Substitutions in a minibinder against a Rhodobacterales glyoxalase-related protein

The surface covered by this binder was a mostly helical patch with some adjoining loop, carrying a mix of aliphatic, aromatic and charged side chains. It belonged to a glyoxalase-related protein domain-containing protein from Rhodobacterales, and the binder was a helical minibinder of 63 residues.

Target sequence: MQKDIPLPPVGELKAEARLLRTEAAKLGQPISHSTALERVAEYYGYRNWNILHARAANAPELQVGMRVEGCYLGQRFTGYVHGLAACGPNGHRRITLHFDKPVDVVQFDSFSSWRQRVSAVIDAGDRSPQKTSNGQPHLAVSPLT

Starting binder: NERKLRLYKLIFFFLKQMGSPKLIRKFLKRRGVTNEKIIEEAEYAFEHDKSRFYEIMDRLFGQ

Structure prediction before any mutation:
């Protein structure tokens, strides 16, 4: 697997290692937790777990004031995080974004098709749980580099 | 879905390193696949055609 695939959060990487370990044991090929982590690292194209973990752990978490980019209802945007609040126990957060330019959305909203400030719930991967008919999240956010 | 497909690609990668096509048969049977022709096709693809193997896995377990 090539490393240009976006990395899941560290917690998801650890969950993948646990699933691999469970599947290996079911096949009569038990492996240690550390071996499972090394295999996950190799799968993502990294030499070892320490490198993968460091890369995933050092990915910047979204913070208020951070410059961001992403896709909202099919439209690319840049902007900044105006607000960020925990929303339940599962790592979900309510994010408020301020776009650098108004985004033209097609919606049922009777007042406008243009949005410059939006709020949505995002999961631990910085994506909304809601998806369009083609499977894309309604909102995906990444730090702007 | 994409999470399921990533898991199957991870398992393929792991099983390839173990070097045993019998493990793919055991994996499929544990997942409820009983059609022997499909199992044989998957075993062959596992050894010879990575792309075909992923197609079979997606057909069996994906959406």
């Amino acid at each position: 697997m090539q490393k240009d695939i976006p990395l899941p959060p560290v917690g998801e990487l650890k969950a993948e290692a646990r699933l691999l370990r469970t599947e290996a044991a079911k096949l009569g090929q038990p492996i240690s937790h550390s071996t499972a982590l090394e295999r996950v690292a190799e799968y993502y194209g990294y030499r070892n777990w320490n490198i993968l973990h460091a890369r995933a752990a050092n990915a910047p978490e979204l913070q208020v004031g951070m410059r961001v980019e992403g896709c909202y209802l099919g439209q690319r945007f840049t902007g900044y995080v105006h607000g960020l609040a925990a929303c339940g126990p599962n790592g979900h957060r309510r994010i408020t974004l301020h776009f650098d330019k108004p985004v033209d959305v097609v919606q049922f909203d009777s007042f406008s098709s243009w949005r410059q400030r939006v709020s949505a719930v995002i999961d631990a991967g910085d994506r909304s749980p809601q998806k369009t008919s083609n499977g894309q999240p309604h909102l995906a956010v990444s730090p702007l580099t | 879905n994409e999470r399921k497909l990533r898991l199957y690609k991870l398992i393929f990668f792991f099983l390839k390193q173990m070097g045993s096509p019998k493990l793919i048969r055991k994996f499929l049977k544990r997942r409820g696949v009983t059609n022997e022709k499909i199992i044989e096709e998957a075993e062959y693809a596992f050894e010879h055609d990575k792309s075909r193997f992923y197609e079979i896995m997606d057909r069996l377990f994906g959406q």

All structures and binding effects here were computed rather than measured, so they may be mistaken. A script chose the substitutions, and each mutant was built on and compared with the best design so far, which I call the reference. The first reference was the starting binder, which could not be placed on the target with confidence.

The predicted grip of the K26F+F27N mutant on the target loosened. In the binder's second helix, a lysine became aromatic while the phenylalanine beside it became small and polar. Neither version had a reliable binding position, so there were no contacts to explain the decline.

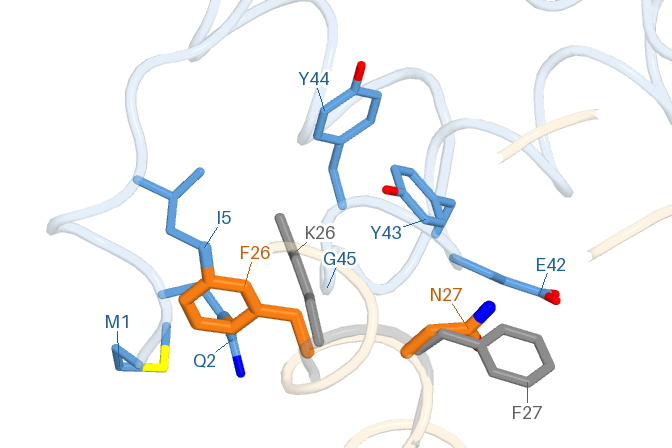
K26F+F27N near target Glu42, Tyr43 and Tyr44, with the old binder laid onto the new pose; old side chains are gray, new ones orange and target residues blue. Only one of the repeated predictions is pictured each time, with dashes for its possible hydrogen bonds; some don't hold up in repeat predictions, and the text doesn't count them.

Next, L10Y+F27L may well have bound less tightly than the reference, going by the prediction. It put a larger, hydroxyl-bearing ring in the binder's first helix and removed a ring from the second. The placement remained uncertain and offered no structural explanation.

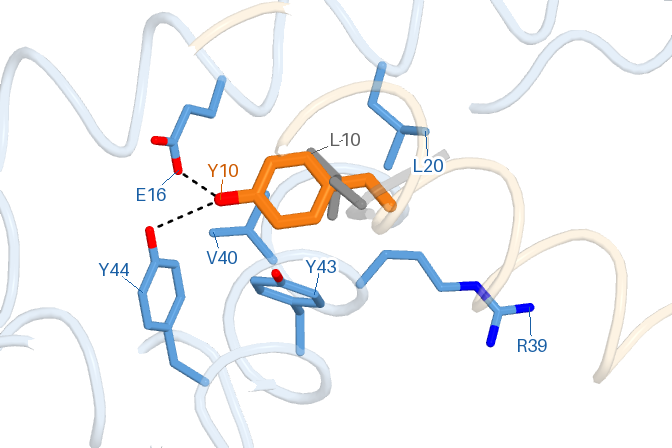
L10Y with target Glu16, Leu20, Val40 and Tyr43.

One would have expected L5R+L7R to bind more tightly than the reference, and both first-helix substitutions were kept. A credible complex now appeared, in which binder Arg7 formed a salt bridge with target Glu12 and lay against target Leu19. Arginine suits such a spot because its hydrocarbon stem can cover a leucine while its tip reaches an acid. Binder Arg5 had no consistent partner, making Arg7 the likelier contributor, although the two were not separated.

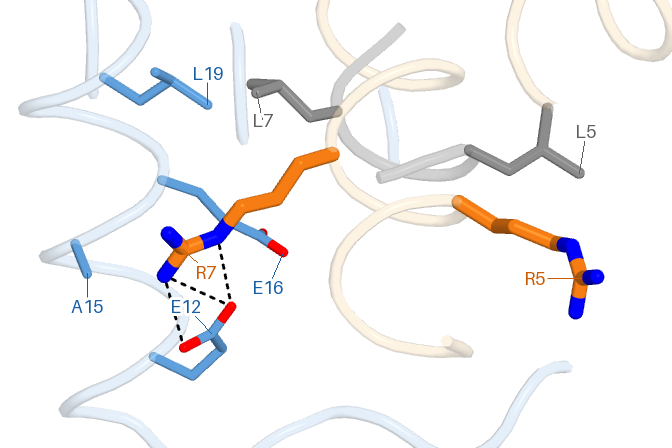
L5R+L7R with target Glu12, Ala15, Glu16 and Leu19.

The computed affinity of M18E+L23A probably sank below that of the reference. Binder Met18 in the first helix and Leu23 in the second had both rested on Gln29 in a target loop. With one made charged and the other shortened, the binder no longer docked convincingly, possibly because both supports changed together.

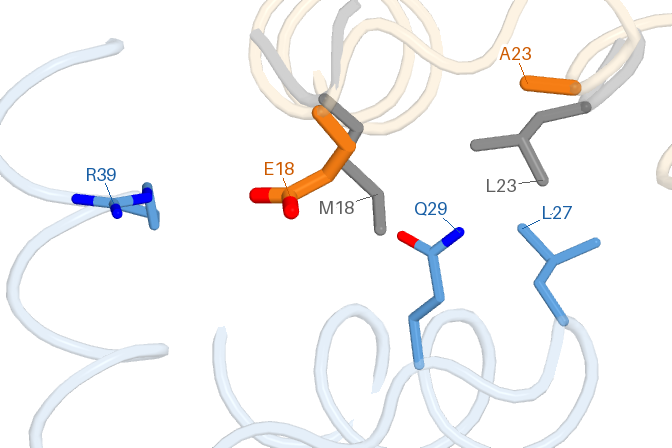
M18E+L23A laid onto the earlier design's pose, with target Leu27, Gln29 and Arg39.

With K9G+G62L the modelled grip tightened, and this mutant became the reference. Binder position 9 only grazed target Tyr43 as either lysine or glycine, and position 62 in the fourth helix had no lasting contact before or after. Elsewhere, binder Arg6 gained a salt bridge to target Glu16. The benefit may therefore have been indirect, through a change in how the first helix sat.

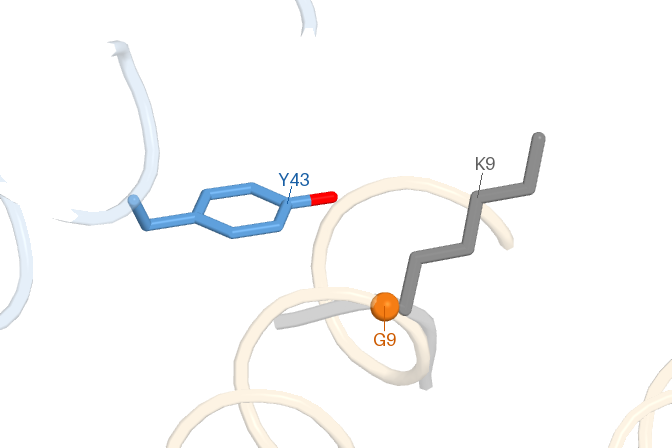
K9G beside target Tyr43.

K4Y+L23A may well have bound far less tightly than the reference, as modelled. Binder Lys4 had held no steady contact, whereas Leu23 had leaned on target Gln29, and the mutant lacked a dependable pose. Lost packing at the loop was one possible cause, but removing a positive charge from the first helix could also have mattered.

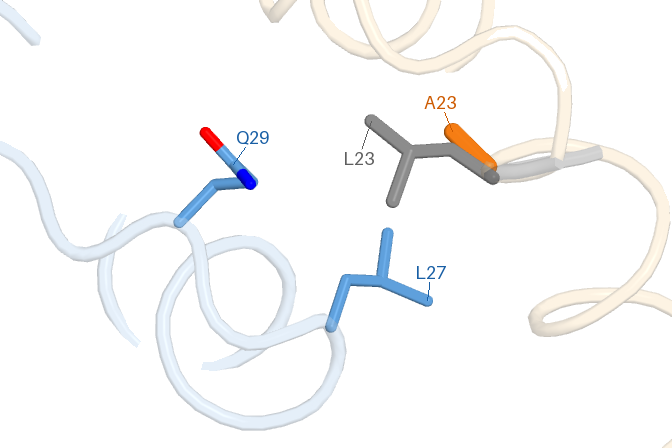
L23A laid onto the earlier design's pose, with target Leu27 and Gln29.

M18E+L23A then came up on the current reference, and one would have expected it to bind more weakly. This time the contacts could be read. Binder Met18 and Leu23 had packed against target Gln29, but Glu18 only skimmed target Gln29 and Arg39, and Ala23 hardly reached target Leu27. Binder Lys26 also lost its hydrogen bond to the backbone of that leucine. New packing between binder Phe27 and target Glu23 apparently did not compensate.

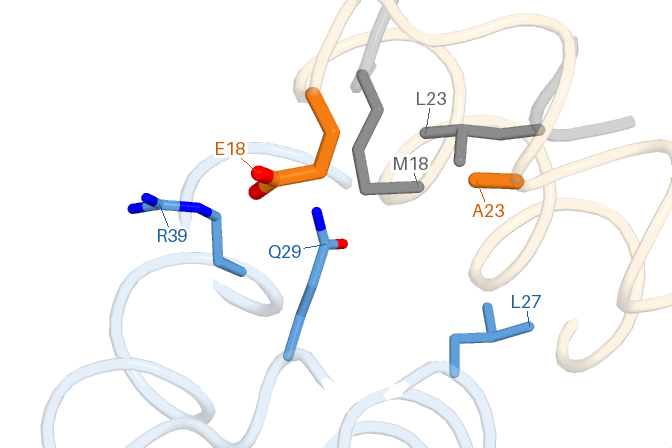
M18E+L23A with target Leu27, Gln29 and Arg39, the old binder laid onto the new pose.

The predicted affinity of K16A+M18E probably rose above that of the reference, and both substitutions were carried forward. Where binder Met18 had rested on target Gln29, Glu18 lay along target Arg39 and formed a salt bridge with it. Binder Leu23 and Phe27 picked up packing on target Leu27, while binder Ile11 left target Leu19. The new charge pair was a plausible source of the gain, though K16A could have helped despite having no steady target contact.

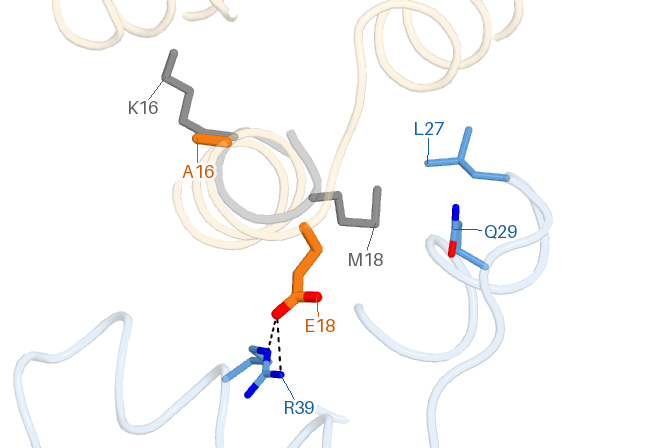
K16A+M18E with target Leu27, Gln29 and Arg39.

By the calculation, L10I+R30K may well have bound as tightly as the reference, which stayed in place. Binder Leu10 had nestled among target Glu16, Leu20, Val40 and Tyr43, and isoleucine kept all but Val40. Binder Arg30 had pressed against the similarly charged target Lys26, whereas lysine only brushed that residue and target Leu27. Both swaps preserved chemical character, which probably explained the tolerance.

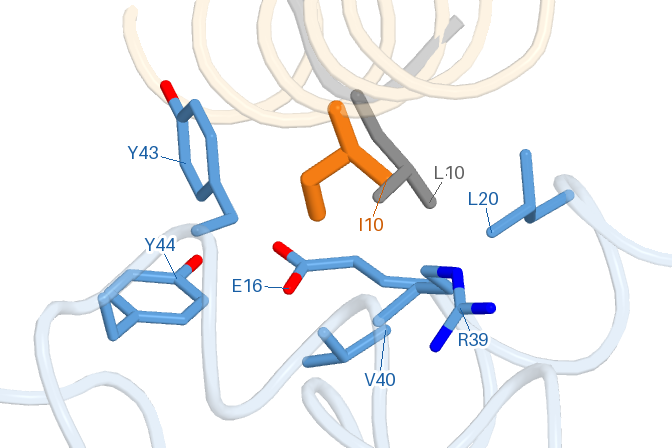
L10I among target Glu16, Leu20, Val40 and Tyr43.

The computed grip of R30E+R31N neither tightened nor loosened, and the pair was not kept. Binder Glu30 removed the like-charge encounter with target Lys26 but made only glancing contact there. Binder Asn31 gave up the salt bridge that Arg31 had made with target Glu23. Relief and loss may have cancelled, or this part of the second helix may have contributed little.

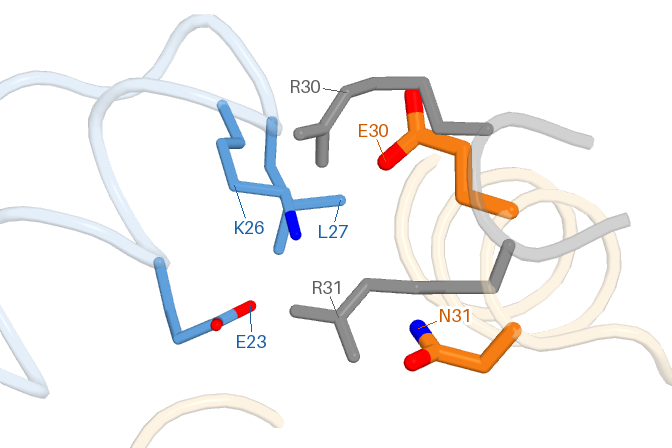
R30E+R31N with target Glu23, Lys26 and Leu27.

One would have expected F13D+R30D to bind more weakly than the reference. Binder Phe13 had covered target Glu42 and Tyr43, and aspartate kept only the tyrosine. Binder Asp30 lost touch with target Lys26, and the hydrogen bond from binder Lys26 to the target Leu27 backbone disappeared. Since an acid at position 30 had just been tolerated, suspicion fell more on F13D, which replaced a broad ring with a negative charge near a target glutamate.

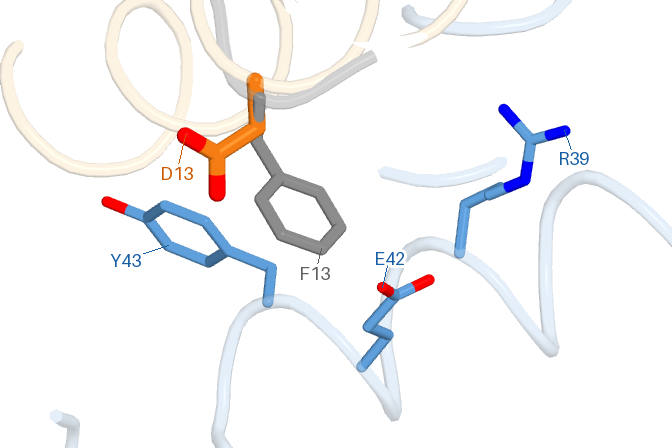
F13D with target Arg39, Glu42 and Tyr43.

For R7M+L10F, predicted affinity probably sank far below that of the reference. No trustworthy pose remained. Methionine could not reproduce the salt bridge from binder Arg7 to target Glu12, and phenylalanine may have been too bulky for the place binder Leu10 had filled beside target Leu20 and Val40. Either could have accounted for the drop.

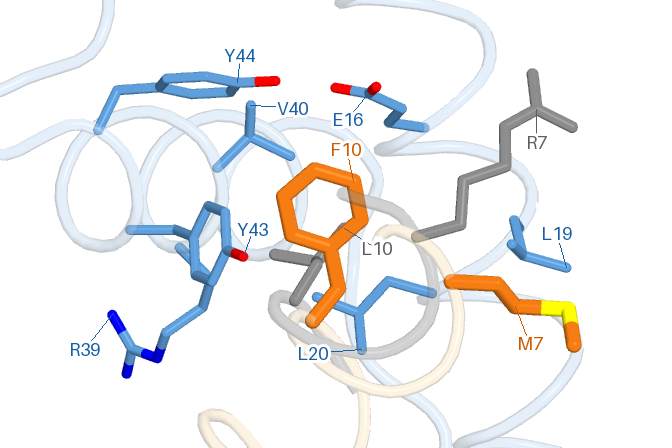
R7M+L10F with target Glu16, Leu19, Leu20, Val40 and Tyr43.

The modelled grip of L10Y+L23H loosened greatly, and again the binder could not be placed reliably. Binder Leu10 had occupied the middle of the patch, and Leu23 had lain against target Leu27 and Gln29. Both became more polar rings. Every mutant with an aromatic residue at position 10 had now fared worse, suggesting limited room, although each carried a second substitution.

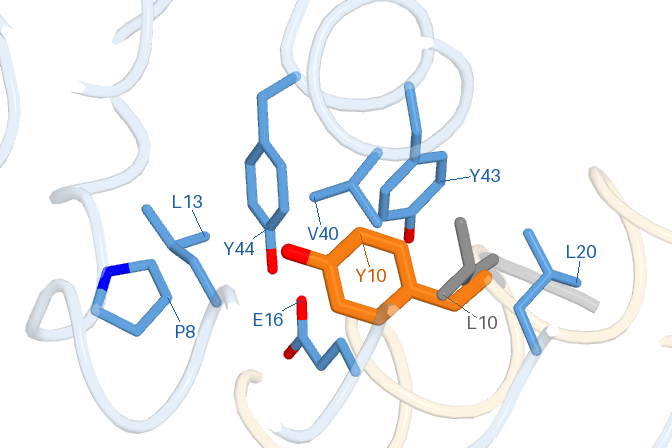
L10Y laid onto the earlier design's pose, with target Glu16, Leu20, Val40, Tyr43 and Tyr44.

G9L+L23W may well have bound much less tightly than the reference, according to the prediction. Binder Leu9, like the glycine, scarcely met target Tyr43, and Trp23 retained the packing on target Leu27 and Gln29. Around them, binder Arg6 came off target Tyr44 and binder Phe27 off target Leu27, while binder Ile11 regained target Leu19. The hydrogen bond from binder Lys26 moved along the target backbone from Leu27 to Lys26. The added bulk seemed to have shifted the binder's seating.

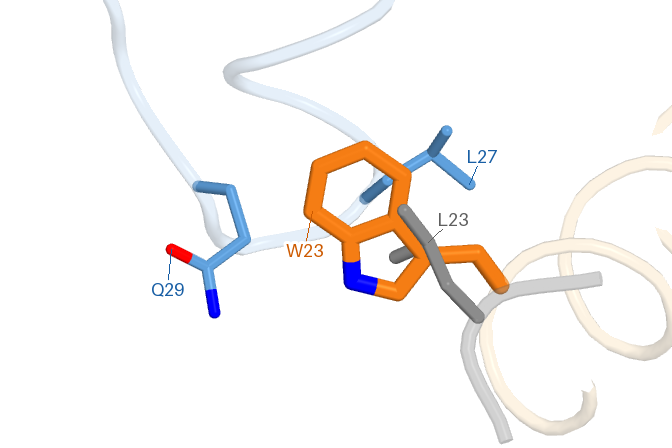
L23W with target Leu27 and Gln29.

One would have expected R3L+L23F to bind far more weakly than the reference. Binder Arg3 had packed against target Glu12, which the uncharged leucine hardly reached. Binder Phe23 kept the partners of Leu23, but binder Lys26 lost its hydrogen bond to the target Leu27 backbone. Both a ring beside the target loop and less positive charge near Glu12 were plausible costs.

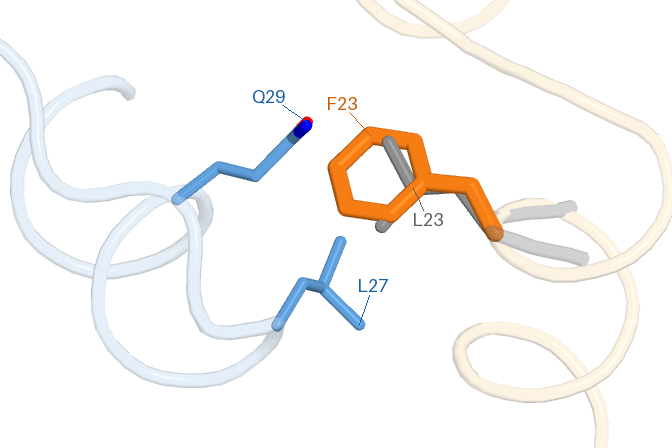
L23F with target Leu27 and Gln29.

The computed affinity of R7L+G9K probably fell below that of the reference. Binder Leu7 still lay on target Leu19 but had no salt bridge to target Glu12. Binder Lys9 made fuller contact with target Tyr43 than glycine had, while binder Arg6 lost its packing on target Pro8 and Tyr44. Together with the earlier leucine and methionine at position 7, this suggested that hydrophobic contact alone could not replace arginine.

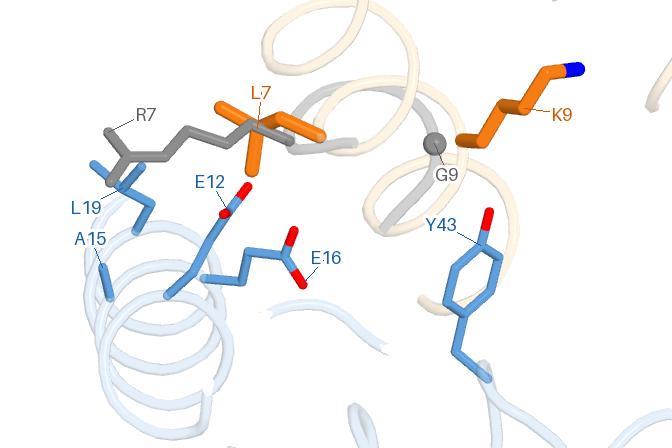
R7L+G9K with target Glu12, Glu16, Leu19 and Tyr43.

The predicted grip of F13T+F27W loosened. Binder Thr13 kept target Tyr43 but lost target Glu42, just as aspartate had. Binder Trp27 stayed on target Leu27 and added a hydrogen bond to target Glu23, and binder Ile11 regained target Leu19, but binder Lys26 let go of the target Leu27 backbone. As threonine is neutral, the shared problem at position 13 may have been the missing ring.

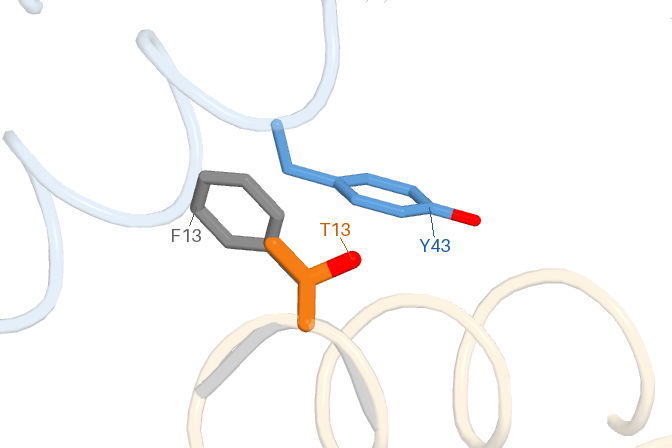
F13T beside target Tyr43, the old binder laid onto the new pose.

As modelled, L23A+E43I may well have bound more tightly than the reference, which it replaced. Binder Ala23 only brushed target Leu27 and Gln29, where leucine had packed, and position 43 in the binder's third helix had no steady contact in either form. Binder Arg3 gained a salt bridge to target Glu12 and binder Glu18 a backbone hydrogen bond with target Gln29, while binder Lys26 lost its bond to target Leu27.

The smaller side chain may have let the binder settle differently, but L23A had also appeared in losing mutants. In fact, this design differed from the second M18E+L23A mutant only by K16A and E43I. One or both of those apparently mattered, in a way that direct contacts did not explain.

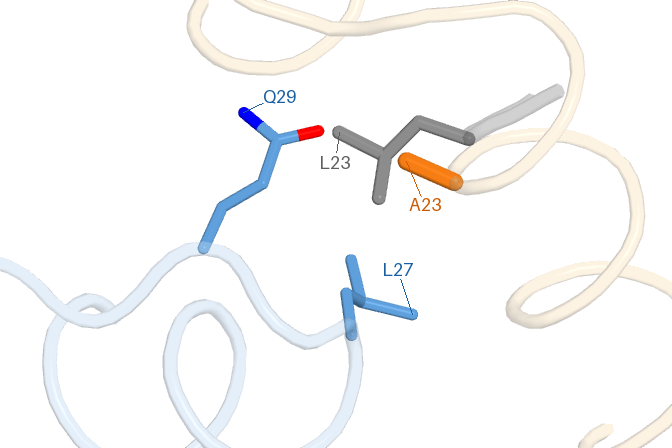
L23A with target Leu27 and Gln29.

The predicted affinity of R3K+A23T probably stayed level with the reference, so neither substitution was adopted. Binder Lys3 rested on target Glu12 without the salt bridge arginine had made, and Thr23 made firmer contact with target Gln29 than alanine had. A small loss may have offset a small gain.

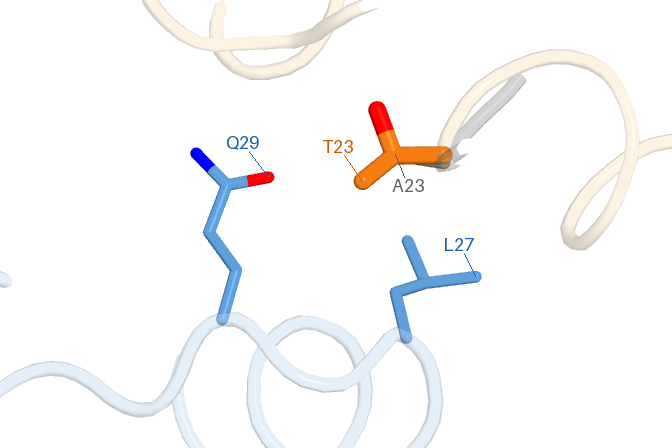
A23T with target Leu27 and Gln29.

The best design overall was therefore the one reached with L23A+E43I. It carried L5R+L7R+K9G+K16A+M18E+L23A+E43I+G62L, had a confidently modelled interface and was predicted to bind far better than the starting binder.

Final binder: NERKRRRYGLIFFFLAQEGSPKAIRKFLKRRGVTNEKIIEEAIYAFEHDKSRFYEIMDRLFLQ

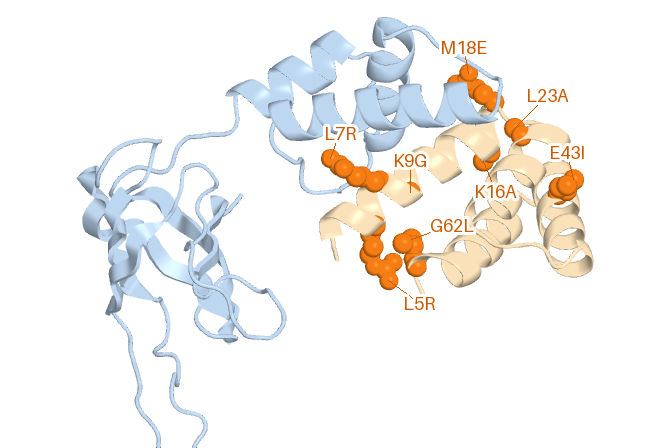
The whole final complex, with the target pale blue, the binder pale orange and side chains that differ from the start as orange spheres.

What the predictions favored was a first helix with a hydrophobic middle and complementary charges at either end. At one end, binder Arg3, Arg6 and Arg7 paired with target Glu12, and Arg6 also with target Glu16. At the other, binder Glu18 paired with target Arg39. Between them, binder Leu10 sat against target Leu20, Val40 and Tyr43, binder Ile11 against target Glu23, and binder Phe13 against target Glu42 and Tyr43. Binder Phe14, which was never varied, covered target Leu20, Ala24 and Ile31. Lysine was tolerated at position 3 and isoleucine at position 10.

In the second helix, binder Lys26 and Phe27 packed on target Leu27, with the lysine also hydrogen bonding to the backbone of target Lys26. Binder Arg30 and Arg31 paired with target Glu23, although both had been replaceable in an earlier reference. Position 23 accommodated leucine or, in the final background, a small alanine or threonine.

The predictions disfavored aromatic rings at binder positions 10 and 23, uncharged replacements for Arg3 or Arg7, and small polar residues in place of Phe13. Since every mutant changed two residues at once, these preferences were inferred from combinations, and each would be worth rechecking in a new background.